# Nanobody design against a Flavobacterium host attachment protein

Target, the host attachment protein from Flavobacterium (possibly a single domain): MKNWKKQTGVWIDSSEAVIITLFDGGENVTEIKSGIYYDDEIDKGASSRYGQEAHHYKYGKQNNNQLDHFLDNVISQVKESDELFIFGPAETKTKLHQKIYDEHLIDYRKLKSVQATNKMTPSEILANVKEFYKN

Starting nanobody, numbered sequentially like the target: EVQLVESGGGLVQPGGSLRLSCAASGGNFRLQRIGWFRQAPGKEREFVAAITVLFDTTAYADSVKGRFTISADNSKNTAYLQMNSLKPEDTAVYYCAKLNGNTPDDWGQGTLVTVSS

This is the structural model for those sequences.
């Protein structure tokens, strides 16, 4: 019996990825957290004008390393996919697309689309993936 | 690795009901796809039902649609198979499994269901 075609959708933002693969009449899901810290707590701690520049630089560099690790984890989860669809509300989808392209990590012919979308619930994410691959 | 333990099998009369349980450990149950299969003597294991816990999406073999219901309780890391209107041909060892699509990966030990007068 031949294996079914594995059709994968990746919903991704700055904090997580939800990866859904359709195959063999079913679906599987994986979640990956970025671990990237954002926003208010960092800014509250660096409210003095003298600390803000150094504070942002330090956390910016740390977040870039964590972002790269996060994107590598996402790519590792989709290497066996036959088709790939990337979507999401943030710049993270563009960074994932660029990393795949620059590092030749996945046959780019598998990447069918990269689309901007709103933030979605898990059920909305599943529906979007199924709609994209509807035949 | 996910470990699965089935329970709830037994002897039941035709037309009766039985609920099987599949307790899971060793993974993130919320993200799992769990299935039930059954094997009658001398037959191959056959698909019965599947659920993807996060989405509560379900699938059933035609032979059990309308009679069997698969469900999951994330707080108990347990999937259930409610079997109603049981027939003698439902007699089998029932197995739960972690699924990759609809292909089983990790199996439980099985629980025997006998439907007989």
């Amino acid at each position: 019996m031949k294996n079914w075609k594995k059709q994968t959708g990746v919903w991704i933002d700055s904090s997580e990825a939800v990866i859904i693969t359709l195959f063999d009449g079913g679906e599987n899901v994986t979640e990956i957290k970025s671990g990237i810290y954002y926003d208010d707590e960092i800014d509250k701690g660096a409210s003095s004008r003298y600390g803000q520049e150094a504070h942002h630089y330090k956390y910016g560099k740390q977040n870039n390393n964590q972002l790269d690790h996060f994107l590598d984890n996402v790519i590792s989860q989709v290497k066996e996919s036959d088709e790939l669809f990337i979507f999401g509300p943030a710049e993270t989808k563009t960074k994932l697309h660029q990393k795949i392209y620059d590092e030749h990590l996945i046959d780019y012919r598998k990447l069918k689309s990269v689309q901007a979308t709103n933030k979605m619930t898990p059920s909305e994410i599943l529906a979007n993936v199924k709609e994209f691959y509807k035949n | 690795e996910v470990q699965l333990v089935e329970s709830g099998g037994g002897l039941v009369q035709p037309g009766g009901s039985l609920r099987l349980s599949c307790a899971a450990s060793g993974g993130n149950f919320r993200l799992q796809r769990i299935g039930w299969f059954r094997q009658a003597p001398g037959k191959e294991r056959e698909f019965v039902a599947a659920i993807t816990v996060l989405f509560d999406t379900t699938a059933y073999a035609d032979s059990v649609k309308g009679r069997f219901t698969i469900s999951a309780d994330n707080s108990k890391n347990t999937a259930y198979l409610q079997m109603n209107s049981l027939k003698p041909e439902d007699t089998a060892v029932y197995y739960c499994a972690k699924l990759n699509g609809n292909t089983p990966d990790d199996w439980g030990q099985g629980t025997l269901v006998t439907v007989s007068s």

Every statement about binding here comes from evaluating predicted structures, and neither structures nor outcomes are measured.

## The loops facing target residues 24 to 31

The first candidate has serine in place of Arg30, alanine in place of Gly101 and glutamine in place of Asn102. Arg30 forms a salt bridge with target Glu31, while Gly101 and Asn102 hydrogen-bond to target Asn28 and Asp24, respectively. Predicted affinity decreases sharply, so the starting nanobody remains the working design. Ser30 finds no stable partner, and both new CDR3 residues rest against target Phe23. Binder Arg33 also loses its salt bridge to target Glu27, and binder Leu99 its backbone bond to target Asn28. These losses probably matter, but no single swap can be blamed.

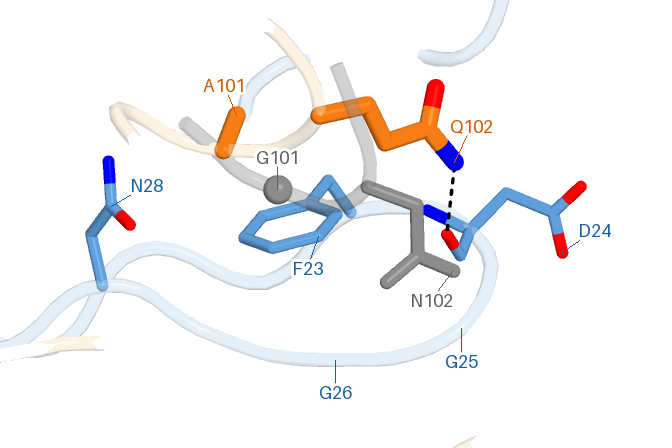
Alanine in place of Gly101 and glutamine in place of Asn102 near target Phe23, Asp24 and Asn28, with old side chains gray, new ones orange and target residues blue. Only one of the repeated predictions is pictured each time, with dashes for its possible hydrogen bonds; the description keeps to bonds found in a majority of the models.

The next swap is isoleucine in place of Thr52, a CDR2 residue that lies against target Glu27 and hydrogen-bonds to it. It is predicted to be very harmful, and no reliable binding arrangement emerges. Isoleucine branches like threonine but is larger and lacks the hydroxyl, which would leave a nonpolar group beside the carboxylate.

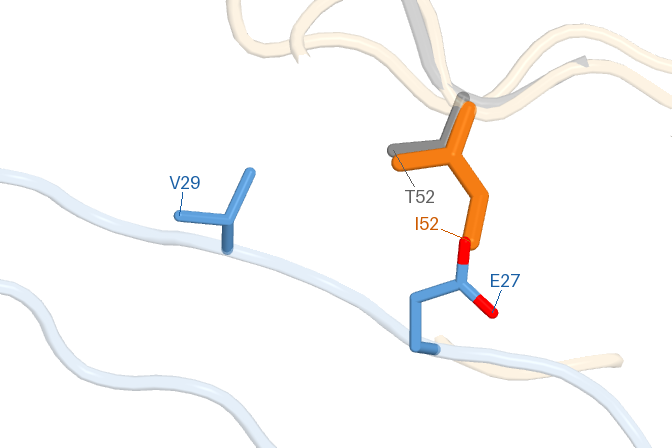
Isoleucine in place of Thr52, overlaid on the earlier complex, with target Glu27 and Val29.

Leucine in place of Arg33 alters the CDR1 residue that pairs with the charge of target Glu27. This candidate ranks far lower. Leu33 touches target Phe23 instead, while binder Leu31 and Leu54 lose contact with target Val29, and Leu54 with target Pro122 as well. The salt bridge may help seat these neighboring hydrophobic residues.

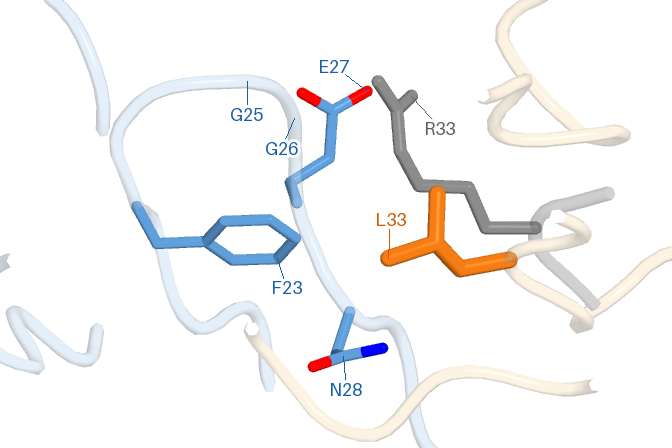
Leucine in place of Arg33, with target Phe23, Glu27 and Asn28.

## The hydrophobic patch and the adjoining strand

Another candidate combines tyrosine in place of Phe55, glutamate in place of Gly101 and phenylalanine in place of Asn102. Phe55 covers target Ile20, Glu27, Val29, Pro122 and Leu126, and the CDR3 pair bonds to target Asn28 and Asp24. The result is a much poorer predicted binder whose placement is uncertain. A hydroxyl in a largely hydrophobic patch, an acid near target Asp24 and the loss of the asparagine amide could each contribute.

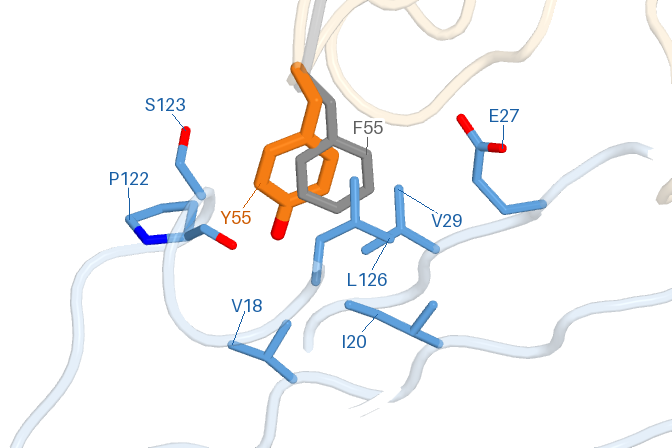
Tyrosine in place of Phe55, overlaid on the earlier complex, with target Ile20, Val29, Pro122 and Leu126.

Lysine in place of Leu31 comes with histidine in place of both Arg33 and Asn102. Leu31 lies against target Val29 and Glu31, Arg33 pairs with target Glu27, and Asn102 bonds to target Asp24. The set is predicted to destabilize the complex greatly, leaving no dependable model of the contacts. Histidine is shorter than arginine and mostly uncharged, so it probably cannot maintain the salt bridge, though the other swaps may share responsibility.

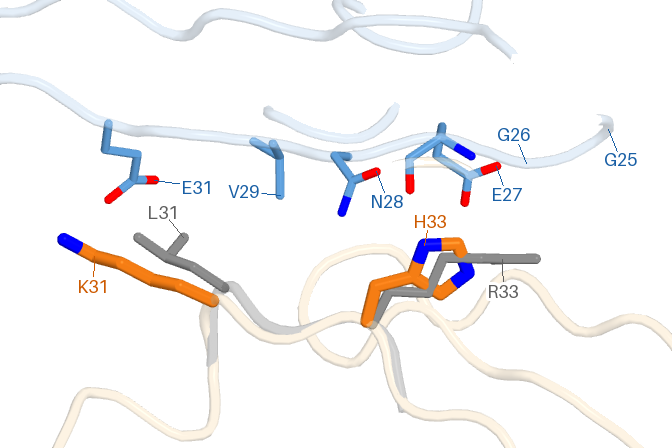
Lysine in place of Leu31 and histidine in place of Arg33, overlaid on the earlier complex, with target Glu27, Val29 and Glu31.

Threonine in place of Gly101 adds a side chain where the binder's backbone bonds to target Asn28. Predicted affinity decreases steeply. Thr101 keeps that bond, adds another to the same residue and touches target Phe23. However, binder Leu99 loses its backbone bond to target Asn28, and binder Arg33 its salt bridge. Making room for the side chain seems to disturb more valuable contacts.

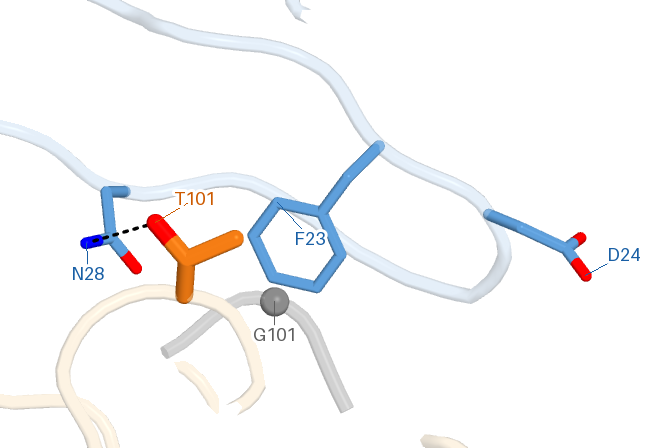
Threonine in place of Gly101, with target Phe23, Asp24 and Asn28.

The following candidate has histidine in place of Arg30, proline in place of Arg33 and histidine in place of Thr52. Arg30 pairs with target Glu31, and the other two engage target Glu27. It ranks far below the working design and cannot be placed with confidence. Removing both arginines and the threonine hydroxyl plausibly leaves these glutamates poorly partnered.

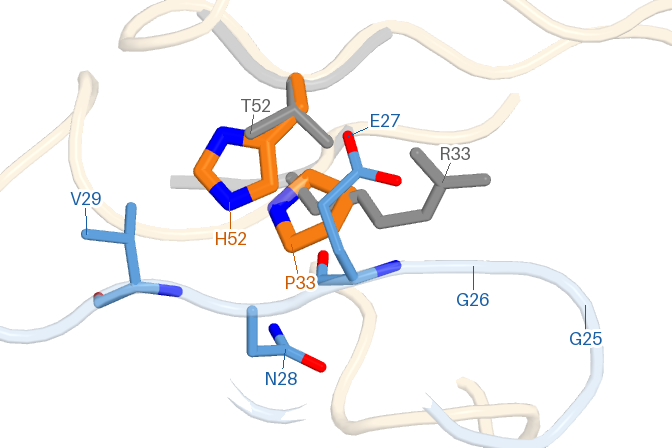
Histidine in place of Thr52 and proline in place of Arg33, overlaid on the earlier complex, with target Gly26, Glu27 and Val29.

## CDR3 and CDR1 around target Phe23

Tyrosine in place of Asn100 changes a CDR3 residue that only grazes target Phe23, Asp24 and Asn28. This candidate is a better predicted binder and becomes the working design. Tyr100 lies against target Lys6, Phe23 and Asn28, and binder Thr52 gains a bond to the backbone of target Glu27. The ring probably covers surface that asparagine leaves unused, without displacing the existing anchors.

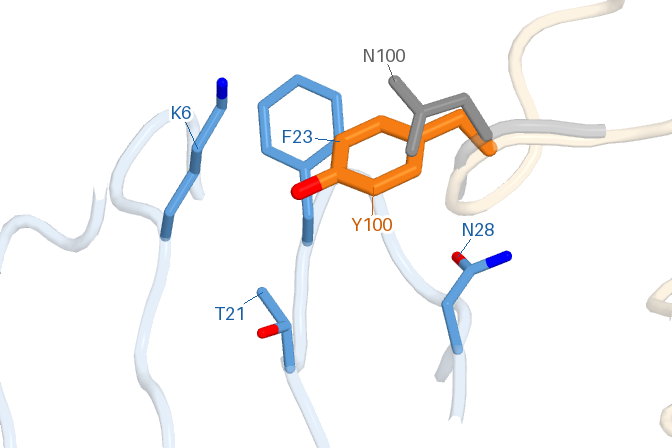
Tyrosine in place of Asn100, with target Lys6, Phe23 and Asn28.

With Tyr100 carried forward, the next swap is tyrosine in place of Arg33, the salt-bridge partner of target Glu27. It is predicted to be strongly harmful and yields no trustworthy complex. Tyrosine can donate a hydrogen bond but, like leucine, carries no positive charge, which suggests that charge matters here.

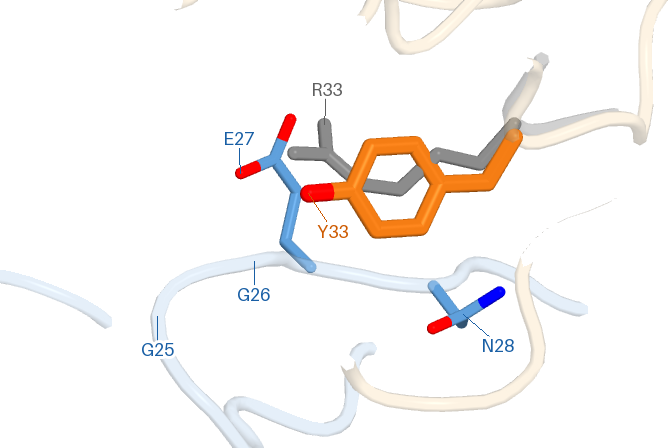
Tyrosine in place of Arg33, overlaid on the earlier complex, with target Gly26, Glu27 and Asn28.

Glycine in place of Arg30 is tested with alanine in place of Gly101 and phenylalanine in place of Asn102. The original residues contact target Glu31, Asn28 and the backbone of Asp24, respectively. Predicted affinity decreases greatly, and the nanobody's position is unresolved. A lost charge pair and a more crowded CDR3 are both possible causes.

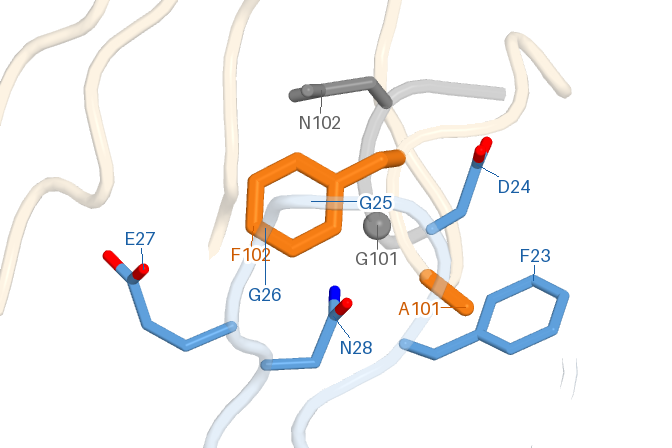
Alanine in place of Gly101 and phenylalanine in place of Asn102, overlaid on the earlier complex, with target Phe23, Asp24 and Asn28.

## CDR2 and CDR3 on either side of target Glu27

The next candidate has isoleucine in place of the binder's Asn28, leucine in place of Phe55 and serine in place of Thr57. Binder Asn28 has no consistent contact, Phe55 covers the hydrophobic patch and target Glu27, and Thr57 hydrogen-bonds to that glutamate. The combination is predicted to be helpful, and all three swaps enter the working design.

Ile28 likewise has no regular partner. Leu55 keeps target Ile20, Val29, Pro122 and Leu126 but leaves Glu27, while Ser57 preserves the hydrogen bond. Binder Arg33 now also lies against target Glu27, whereas binder Thr52 gives up its packing and its bond to that residue's backbone. Tyr100 trades packing on target Lys6 for a hydrogen bond. Smaller CDR2 side chains may fit better around the glutamate, but no swap is isolated.

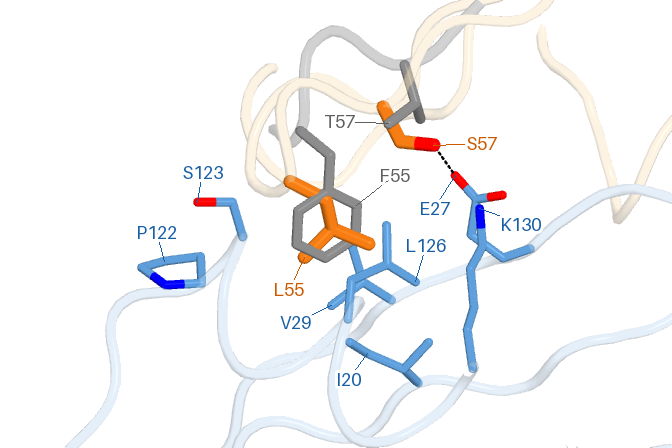
Leucine in place of Phe55 and serine in place of Thr57, with target Ile20, Glu27, Val29, Pro122 and Leu126.

Asparagine in place of Gly101 again changes a residue whose backbone bonds to target Asn28. This candidate ranks much lower. Asn101 retains that bond and adds another, but binder Leu99 loses its own, and Tyr100 no longer bonds to target Lys6. As with threonine, a side chain here appears to upset the loop's backbone pairing.

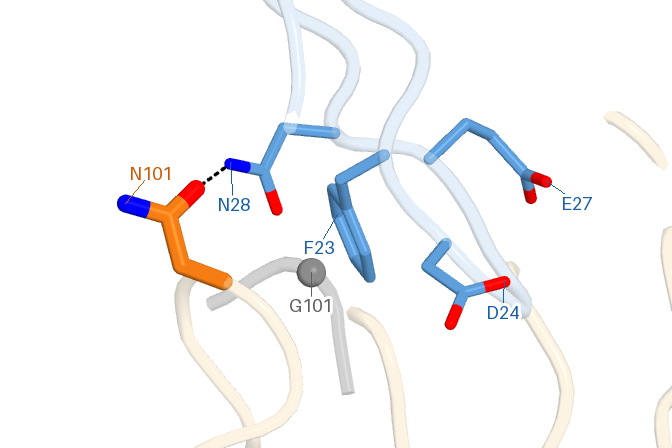
Asparagine in place of Gly101, with target Phe23, Asp24 and Asn28.

Isoleucine in place of Leu31, glutamate in place of Leu54 and glycine in place of Asn102 are tested together. Leu31 touches target Glu31, Leu54 touches target Val29 and Pro122, and Asn102 bonds to target Asp24 and Gly25. The swaps are predicted to destabilize the complex severely, and no credible arrangement is found. A charge on the hydrophobic patch and the missing amide are plausible explanations.

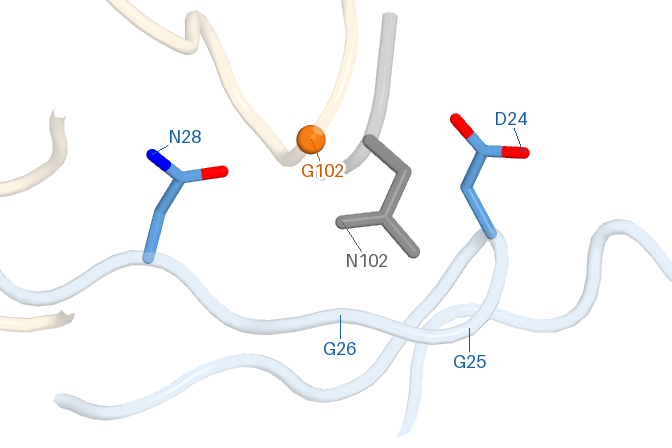
Glycine in place of Asn102, overlaid on the earlier complex, with target Asp24, Gly25 and Gly26.

Another candidate carries tyrosine in place of Ser57, tryptophan in place of Gly101 and threonine in place of Asn102. The original residues hydrogen-bond to target Glu27, Asn28 and the Asp24–Gly25 loop, respectively. It is a far poorer predicted binder, with no well-defined placement. Large rings may crowd sites that suit small residues, although the individual effects are unknown.

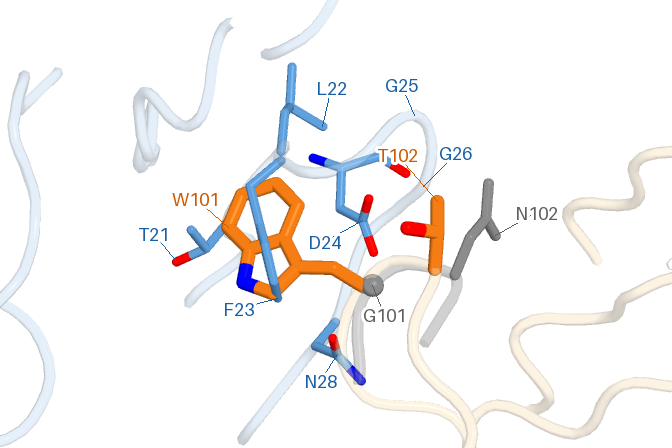
Tryptophan in place of Gly101 and threonine in place of Asn102, overlaid on the earlier complex, with target Phe23, Asp24 and Asn28.

Lysine in place of Thr52 changes a hydrogen-bond partner of target Glu27. Predicted affinity decreases drastically, and the modelled complex is unreliable. A complementary charge is evidently not enough. Together with the isoleucine result, this suggests a tight site suited to a short hydroxyl side chain.

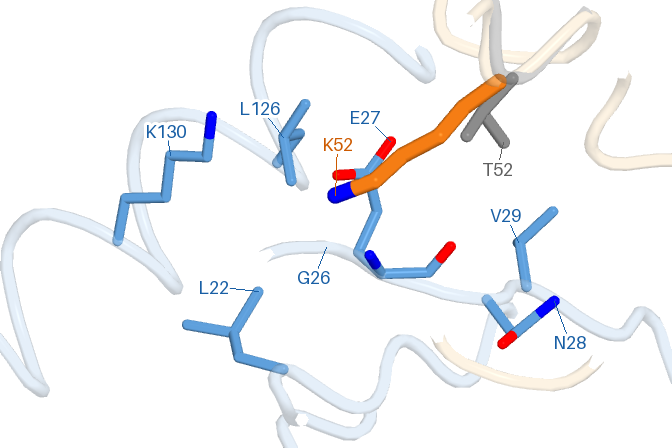
Lysine in place of Thr52, overlaid on the earlier complex, with target Glu27, Val29 and Leu126.

## What the target wants from a binder

The best design carries Ile28, Leu55, Ser57 and Tyr100. It is a far better predicted binder than the starting nanobody, and its interface is modelled with confidence.

Final sequence: EVQLVESGGGLVQPGGSLRLSCAASGGIFRLQRIGWFRQAPGKEREFVAAITVLLDSTAYADSVKGRFTISADNSKNTAYLQMNSLKPEDTAVYYCAKLYGNTPDDWGQGTLVTVSS

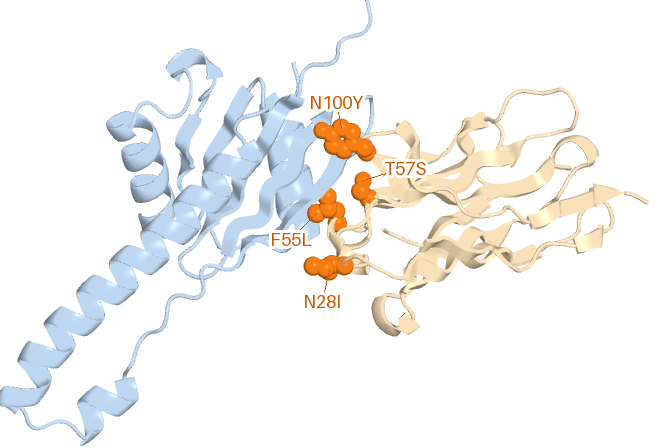
The whole final complex, with the target pale blue, the binder pale orange and side chains that differ from the start as orange spheres.

The predictions favor surrounding target Glu27 with binder Arg33 and short hydroxyl side chains at binder positions 52 and 57. In CDR3, they favor Gly101, which appears to preserve the backbone pairing of Leu99 with target Asn28, and an aromatic Tyr100 that reaches target Phe23 and Lys6.

Other contacts rest on weaker evidence, because their residues change only in combination or not at all. Binder Leu54 and Leu55 cover the hydrophobic patch of target Ile20, Val29, Pro122 and Leu126. Binder Arg30 and Leu31 meet target Glu31, and binder Asn102 and Thr103 hydrogen-bond to the loop at target Asp24.

The predictions argue against removing the charge at binder position 33, enlarging position 52 or adding a side chain at position 101, and more tentatively against polar groups on the hydrophobic patch. New contacts are predicted to help when the salt bridge to target Glu27 and the backbone bonds to target Asn28 stay intact.